# A helical minibinder against a Chitinophaga NinB family protein

The target, a NinB family protein from Chitinophaga: MMSERLCHIENGKIRNPADIRKQFEGLNDGTYLVKVSPRKVRSLKQNAFYWGVVCDMVKDGLRYAGFAEVSTSEDAHDVMKGLFLKKNIINFQTGEALEGTKSTTELTTAEFSIYIEQIQQWAAEYLGISIPSPNE

The 77-residue starting binder: MSLDLSEDFTLEEVRALKEIVREMIKAIVEIQKKNKNGSLSKETKRLMYKMFLALNEIEEDLNIKEAALEAAEEANQ

Co-folded model of the target and the binder:
């Protein structure tokens, strides 16, 4: 699996070169293709929709189903993150992958939209709720 | 508590396991709904929540395995 690392460019210079260098230190000797793509972060509108609509409705759905452990929108956020944003956490000493969860702040706008779509499908199926599309 | 998917499951087997897990999740939700005013102990309800979370994690792992196996079949056509 291809791994990704944020590269901060300012005036044509890498501002976090130590982080970028770590990506290469674990590689065997050889020739590699390096791809650089612009990173788009989620919009204020997507973020407001996620917290104001998605997390709130999932919280209410889980509570209606009797799951009292979910009392706040942040609790629902943590549940959904744990379900859909798994990632390998790389042990920098050994290069071994450990299972962890991704932060939503690490997602592009496209990835964040896919994440919301996964939640919508899941909530409809298991909680019986219809979370509206942000296109409304 | 991820399901160990290093085993050699076929695409058909992954799909069947996925359907079983989905029905178990639905059953847990239905039991909780029927028992909201409840005769089930608080400890049983907490265990059901933990099981609900665990089964949803297993389904996601199976979704990932299914997609990988589907991609492998596509590459072999």
């Amino acid at each position: 699996m291809m791994s990704e690392r944020l590269c901060h460019i300012e005036n044509g210079k890498i501002r976090n070169p130590a982080d970028i260098r770590k990506q290469f230190e674990g590689l065997n000797d050889g020739t590699y293709l390096v791809k650089v793509s612009p990173r788009k972060v989620r919009s204020l509108k997507q973020n407001a929709f996620y917290w104001g609509v998605v997390c709130d409705m999932v919280k209410d759905g889980l509570r209606y189903a009797g799951f009292a452990e979910v009392s706040t929108s942040e609790d629902a956020h943590d549940v959904m993150k744990g379900l859909f944003l798994k990632k390998n956490i790389i042990n920098f000493q050994t290069g071994e992958a450990l299972e962890g969860t991704k932060s939503t702040t690490e997602l592009t706008t496209a990835e964040f939209s896919i994440y919301i779509e996964q939640i919508q499908q899941w909530a409809a199926e298991y909680l019986g709720i219809s979370i509206p599309s942000p296109n409304e | 508590m991820s399901l160990d998917l290093s085993e050699d499951f076929t695409l058909e087997e992954v799909r069947a396991l996925k359907e079983i897990v989905r029905e178990m999740i639905k059953a847990i939700v239905e039991i909780q709904k029927k028992n909201k005013n409840g005769s089930l102990s608080k400890e049983t309800k907490r265990l059901m929540y933990k099981m609900f979370l665990a089964l949803n994690e297993i389904e996601e792992d199976l979704n990932i395995k299914e997609a990988a196996l589907e991609a492998a079949e596509e590459a072999n056509q």

The site was largely helical. Target Leu62, Val79, Leu83, Trp122 and Tyr126 formed a hydrophobic surface with Phe67, a loop residue, while Lys86 and Glu125 supplied charges. The binder laid two helices across it, the first reaching from target Glu125 to Tyr64, the second from target Phe67 to Lys86. All structures and changes in binding described here came from computation, not experiment.

Each design was made from the current lead, initially the starting binder. Substitutions always refer to the binder.

## The second helix near target Lys86

With Leu53Val + Glu57Tyr + Glu60Asp, predicted affinity fell. The shorter valine lost leucine's contact with target Val79. Tyrosine lay against target Gly82, Leu83 and Lys86 but gave up a backbone hydrogen bond to the lysine, and position 60 stayed marginal. The added packing apparently did not repay the losses.

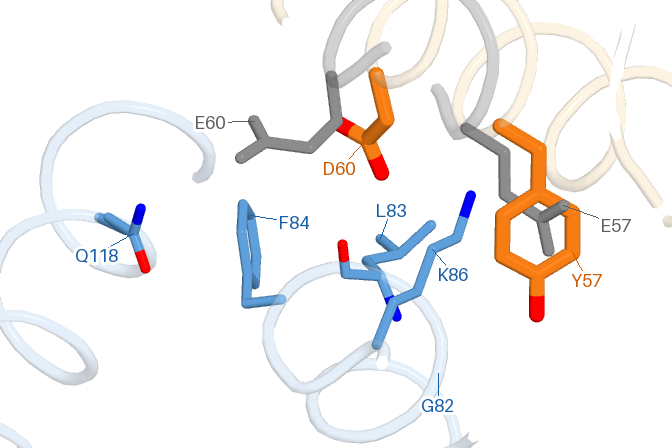
Glu57Tyr and Glu60Asp near target Leu83 and Lys86, with old side chains gray, new ones orange and target residues blue. The close-ups each come from a single predicted structure, whose polar contacts are dashed; the text goes by what most predictions agree on, which may be fewer bonds.

Arg22Lys + Glu57Val + Glu59Leu lowered predicted affinity sharply. Each substitution removed a polar link to the target: respectively, the salt bridge to Glu125, the backbone hydrogen bond to Lys86 and the hydrogen bond to Tyr126. Leucine still touched that tyrosine, but its side chain cannot hydrogen-bond.

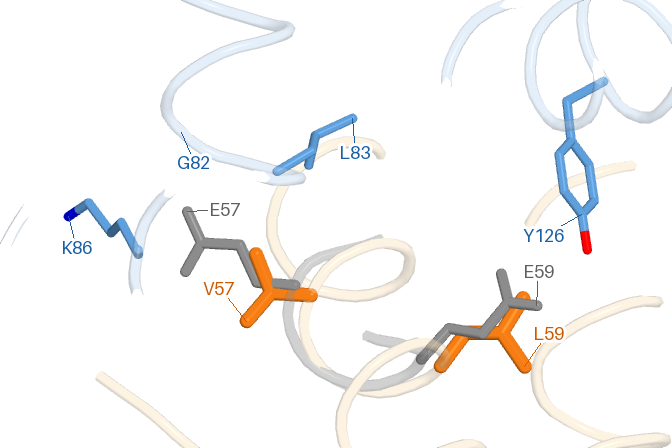
Glu57Val and Glu59Leu with target Leu83, Lys86 and Tyr126.

## Around the target's Phe67 loop

Predicted affinity dropped with Val29Met + Gln32Phe + Glu57Met. Both new first-helix side chains rested on target Phe67, but the backbone bond to target Lys86 disappeared, as did binder Lys26's salt bridge to target Glu125. Those losses may have outweighed the extra hydrophobic contact.

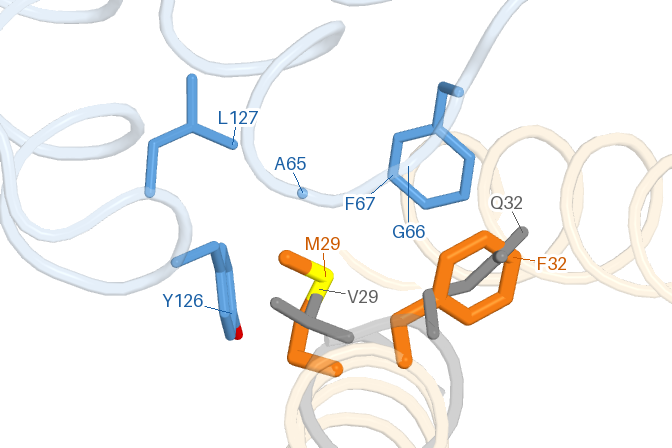
Gln32Phe and Val29Met beside target Ala65, Gly66 and Phe67.

Tyr49Val + Phe52Tyr + Glu57Met brought a large fall in predicted affinity. The binder could not be placed reliably, leaving only the old contacts as clues. Binder Tyr49 had covered target Phe67, Glu69 and Val70, and binder Phe52 had sat among target Leu62, Phe67 and Trp122. Removing one ring and adding a hydroxyl to the other plausibly disrupted this cluster.

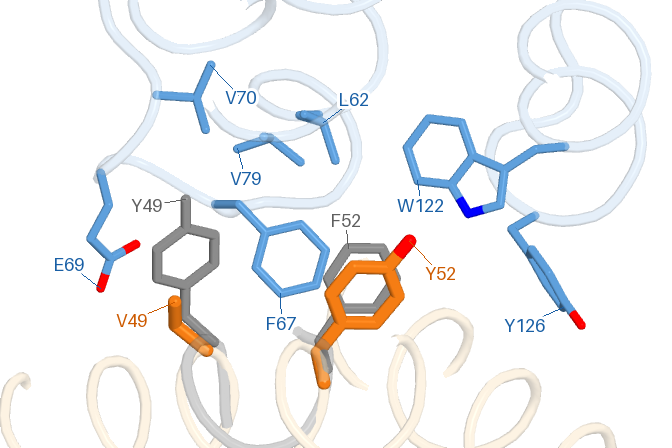
Tyr49Val and Phe52Tyr laid onto the earlier design's pose, near target Leu62, Phe67 and Trp122.

For Lys36Arg + Tyr49Glu, predicted affinity fell steeply. Arginine lost lysine's hydrogen bond to the target Tyr64 backbone. Glutamate still touched target Phe67 and bonded to the Ala68 backbone, but left target Glu69 and Val70 uncovered. A carboxylate was probably a poor replacement for a ring on this partly acidic patch.

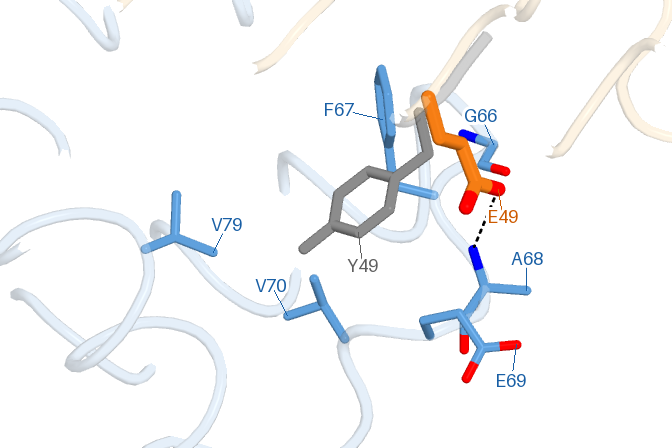
Tyr49Glu against target Phe67, Ala68, Glu69 and Val70.

Gln32Val + Tyr49Phe left predicted affinity about level and was not kept. Valine met target Gly66 and Phe67, while phenylalanine preserved tyrosine's contacts, suggesting that the ring at 49 mattered more than its hydroxyl.

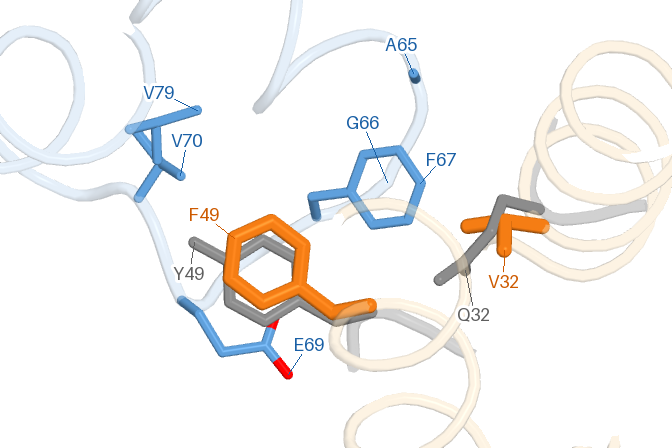
Tyr49Phe and Gln32Val with target Gly66, Phe67 and Val70.

## The polar rim at target Glu125 and Lys86

Predicted affinity held steady with Arg22Gly + Glu60Ile, so the current lead stood. Binder positions 22 and 26 both lost their salt bridges to target Glu125, while isoleucine settled on target Leu83. Either those bridges were worth little or the new packing offset them.

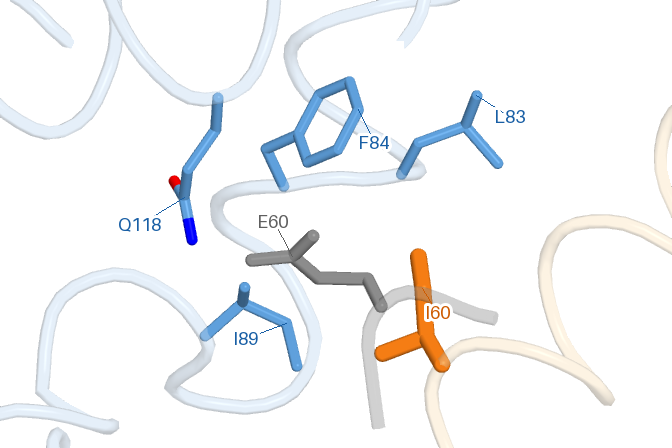
Glu60Ile near target Leu83, Phe84 and Gln118.

With Lys26His + Glu57Ser, predicted affinity rose, and this design became the current lead. Histidine replaced the salt bridge to target Glu125 with a hydrogen bond and stayed against Tyr126. Serine kept the backbone bond to target Lys86 and added another hydrogen bond to it. Binder Ile28 and Val29 also closed onto target Phe67. Compact polar groups seemed to fit well, though neither substitution was tested alone.

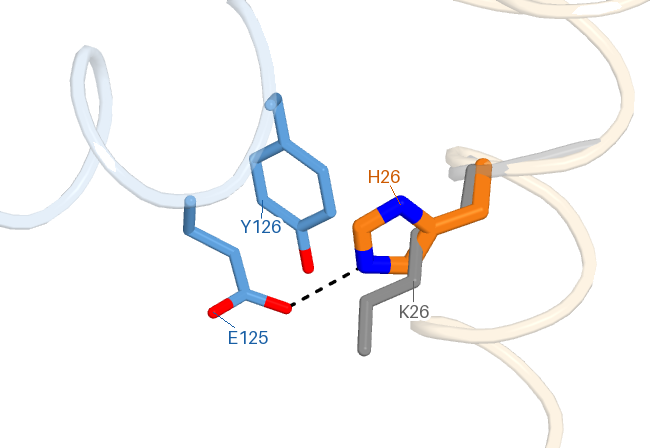
Lys26His beside target Glu125 and Tyr126.

Ile25Trp + His26Ser + Glu60Trp sent predicted affinity far down, and no dependable model of the complex emerged. In the current lead, binder Ile25 and His26 had leaned on target Tyr126, while binder Glu60 touched target Phe84 and hydrogen-bonded to Gln118. The tryptophans may have been too bulky, and serine too short.

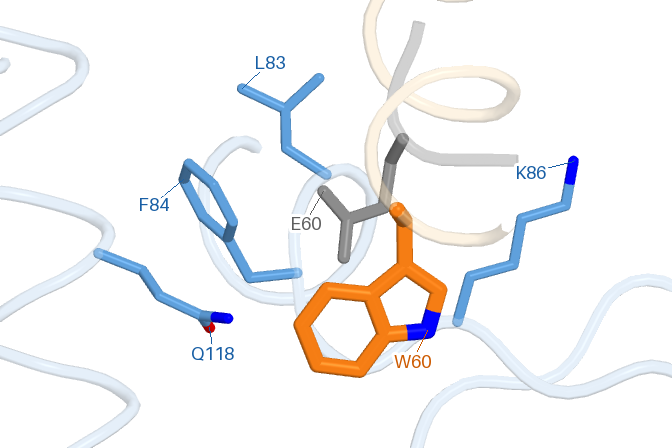
Glu60Trp with target Leu83, Phe84 and Gln118.

Predicted affinity fell heavily with Ile25Leu + His26Arg + Glu59Ala. Leucine and arginine both stayed on target Tyr126, and arginine formed a salt bridge with target Glu125. Alanine, however, lost both the packing and the hydrogen bond to that tyrosine. Binder Glu59 was therefore a likely contributor, particularly as the design containing Glu59Leu had also fallen sharply.

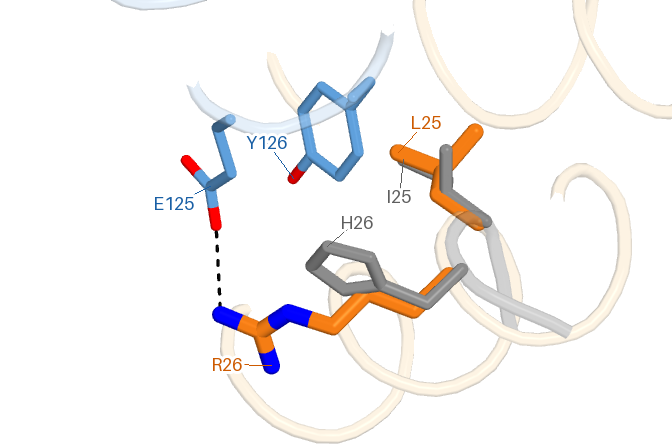
His26Arg and Ile25Leu at target Glu125 and Tyr126.

## The binder's amino terminus

Met1Leu + Ser2Asn + Val21Ile made little difference to predicted affinity and was set aside. None of these positions engaged the target consistently, before or after.

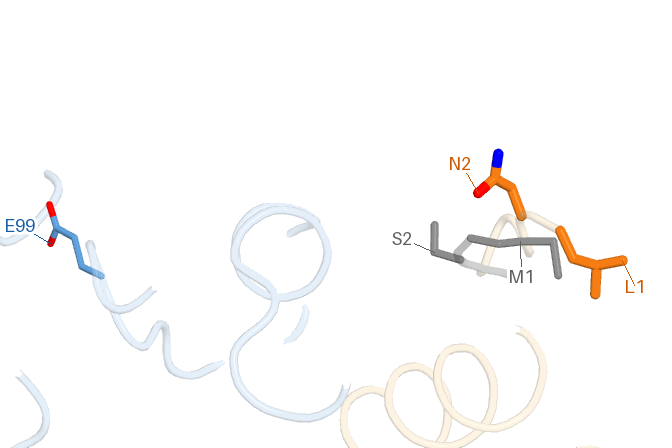
Ser2Asn and Met1Leu, shown with target Glu99.

## The surface around target Phe67 and Trp122

Tyr49Trp + Phe52Trp + Leu53Phe cut predicted affinity substantially. All three positions kept their partners, both tryptophans reached target Val79, and phenylalanine added target Gly82 and Leu83. Binder Asn56 lost its packing against target Trp122, but the contacts alone hardly explain so large a fall. Three enlarged side chains may have crowded the interface.

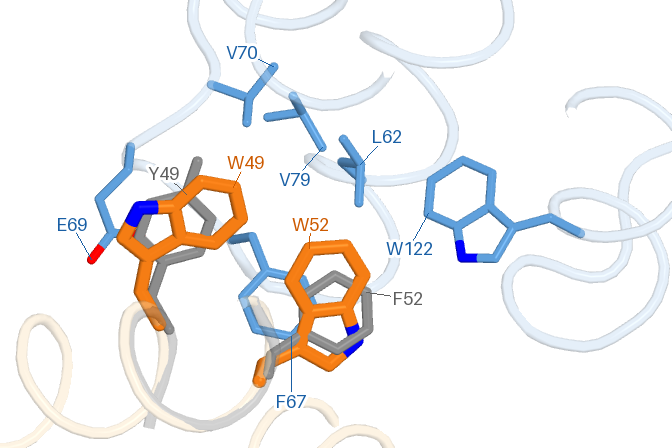
Tyr49Trp and Phe52Trp among target Phe67, Val79 and Trp122.

With Ile25Val + Val29Ala + Tyr49Val, predicted affinity dropped a long way, and the binder's placement became uncertain. Each substitution trimmed a side chain that had contacted target Tyr126 or Phe67, probably leaving too little hydrophobic surface to seat the helices.

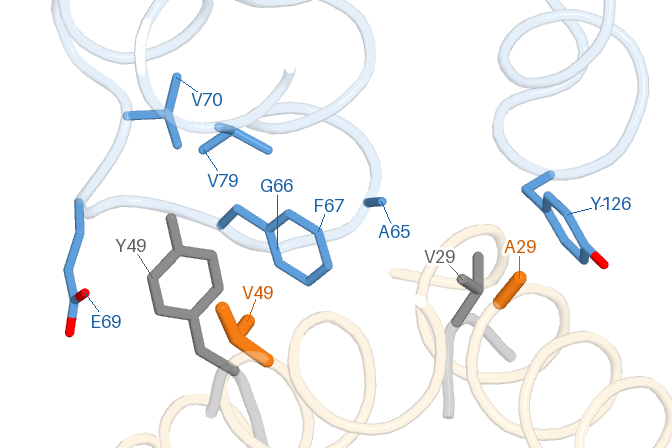
Tyr49Val and Val29Ala near target Phe67, Val70 and Tyr126.

Val29Tyr + Gln32Ser left predicted affinity essentially unchanged and was not carried forward. Tyrosine exchanged contact with target Phe67 for Ala65 and Leu127, and hydrogen-bonded to the target Gly61 backbone. Serine bonded to the target Ala65 backbone. Binder Ile28 also came off target Phe67, so gains and losses may have cancelled.

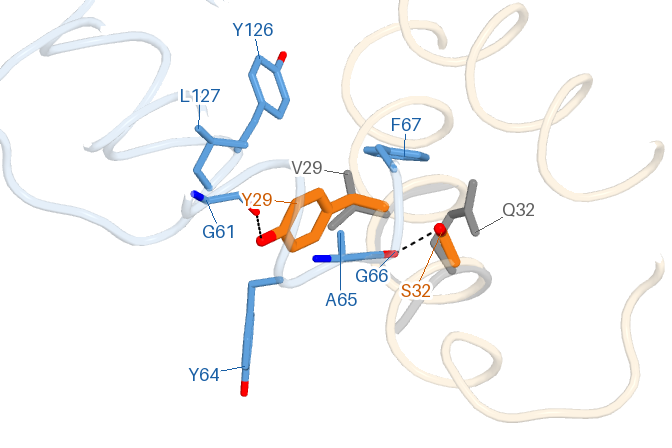
Val29Tyr and Gln32Ser with target Gly61, Ala65, Phe67 and Leu127.

Arg22Asn + Gln32Ser + Asn56Ser raised predicted affinity, and all three joined the current lead. Asparagine traded a salt bridge for hydrogen bonds to target Glu125 and Tyr126. Binder Ser32 bonded to the target Ala65 backbone while still touching Phe67. Binder Ser56 no longer packed against target Trp122, but kept the hydrogen bond to it and the contact with Leu83. Shorter side chains lose less freedom on binding, which may have helped, although the credit cannot be divided.

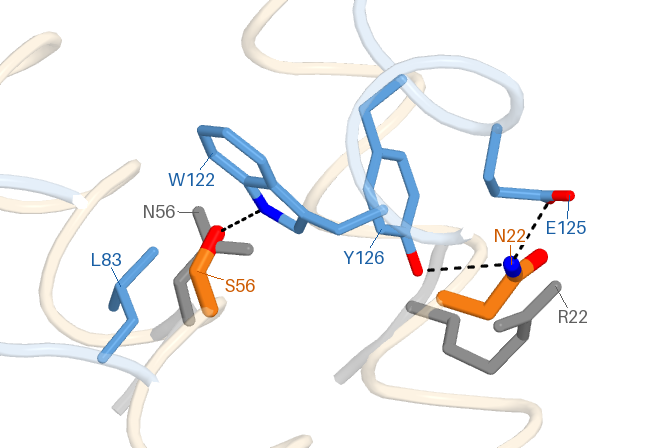
Asn56Ser and Arg22Asn with target Leu83, Trp122, Glu125 and Tyr126.

## The first helix and its adjoining loop

Predicted affinity scarcely moved with Ile28Val + Lys36Arg, and the current lead remained. Binder Ile28 had only grazed target Phe67, so valine had little to lose. Arginine reproduced lysine's contacts with target Tyr64 and Gly66, this time including the backbone hydrogen bond.

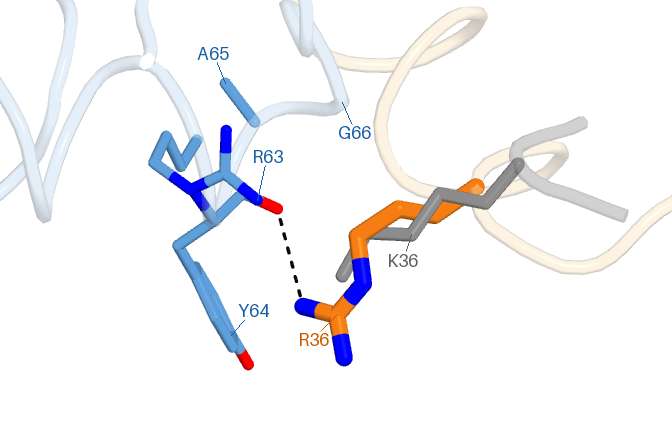
Lys36Arg beside target Tyr64 and Gly66.

Asn22Asp + Lys33Leu lowered predicted affinity. Aspartate kept the hydrogen bond to target Tyr126 but put a negative charge beside Glu125, making repulsion a likely cause. Leucine retained the contacts with target Tyr64 and Ala65, though it may have contributed too, and binder Lys36 slipped off target Gly66.

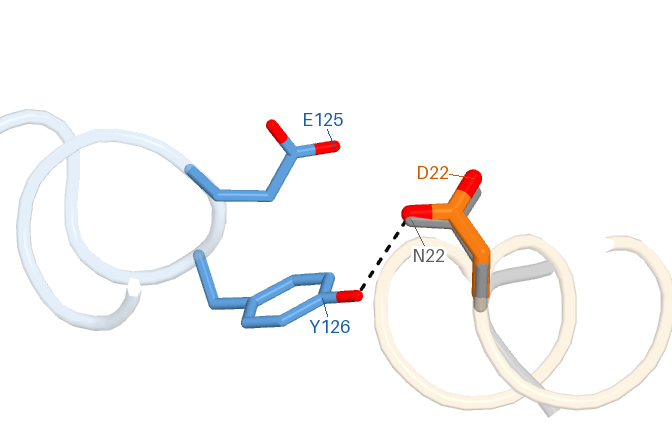
Asn22Asp next to target Glu125 and Tyr126.

With Phe9Arg + Asn22Lys, predicted affinity stayed about the same, and neither substitution was kept. Position 9 made no lasting target contact in either form. Lysine replaced asparagine's hydrogen bonds with a salt bridge to target Glu125, apparently an even exchange.

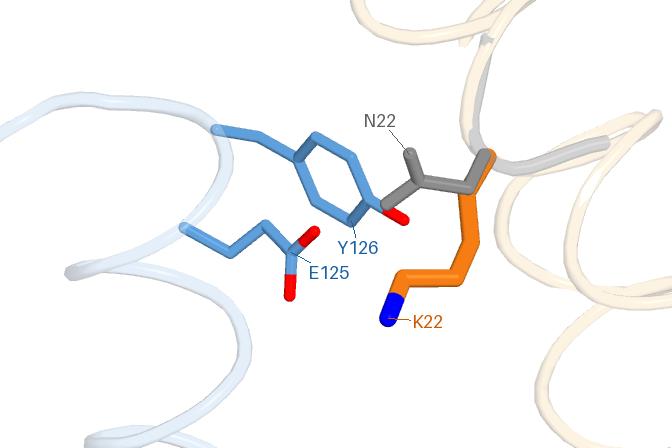
Asn22Lys next to target Glu125 and Tyr126.

## What the target wants from a binder

The best design carried Arg22Asn + Lys26His + Gln32Ser + Asn56Ser + Glu57Ser. Its predicted affinity was far above the starting binder's, and its interface was modelled with confidence.

Its sequence: MSLDLSEDFTLEEVRALKEIVNEMIHAIVEISKKNKNGSLSKETKRLMYKMFLALSSIEEDLNIKEAALEAAEEANQ

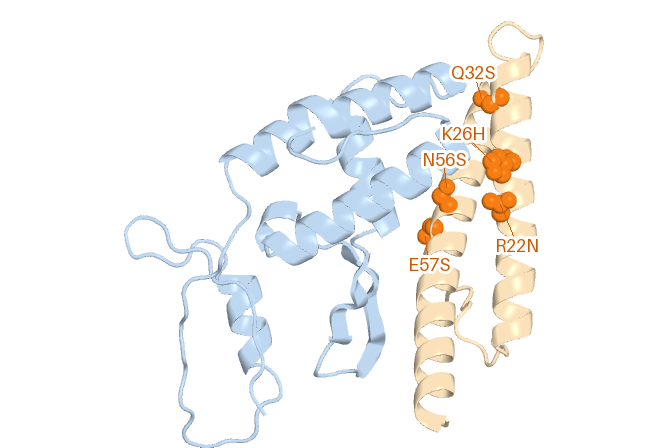
The whole final complex, with the target pale blue, the binder pale orange and side chains that differ from the start as orange spheres.

The predictions favored keeping the binder's hydrophobic centre at its original size: tyrosine or phenylalanine at 49 over target Phe67 and Val70, phenylalanine at 52 against target Leu62 and Trp122, leucine at 53 on target Val79, and isoleucine at 25 on target Tyr126.

Around that centre they favored compact hydrogen-bonding side chains: asparagine at 22 and histidine at 26 facing target Glu125, and serines at 32, 56 and 57 for target Ala65, Trp122 and Lys86. Lysine also served at 22, and lysine or arginine at 36 for the target Tyr64 backbone. The best design retained Glu59, Glu60 and Asp61, paired with target Tyr126, Gln118 and Lys86.

The predictions disfavored enlarging or shrinking several central residues together, removing the ring at 49, replacing binder Glu59 with a nonpolar residue, putting hydrophobic side chains at 57, and placing an acid at 22. Because every design combined substitutions, these preferences for individual positions remain inferences.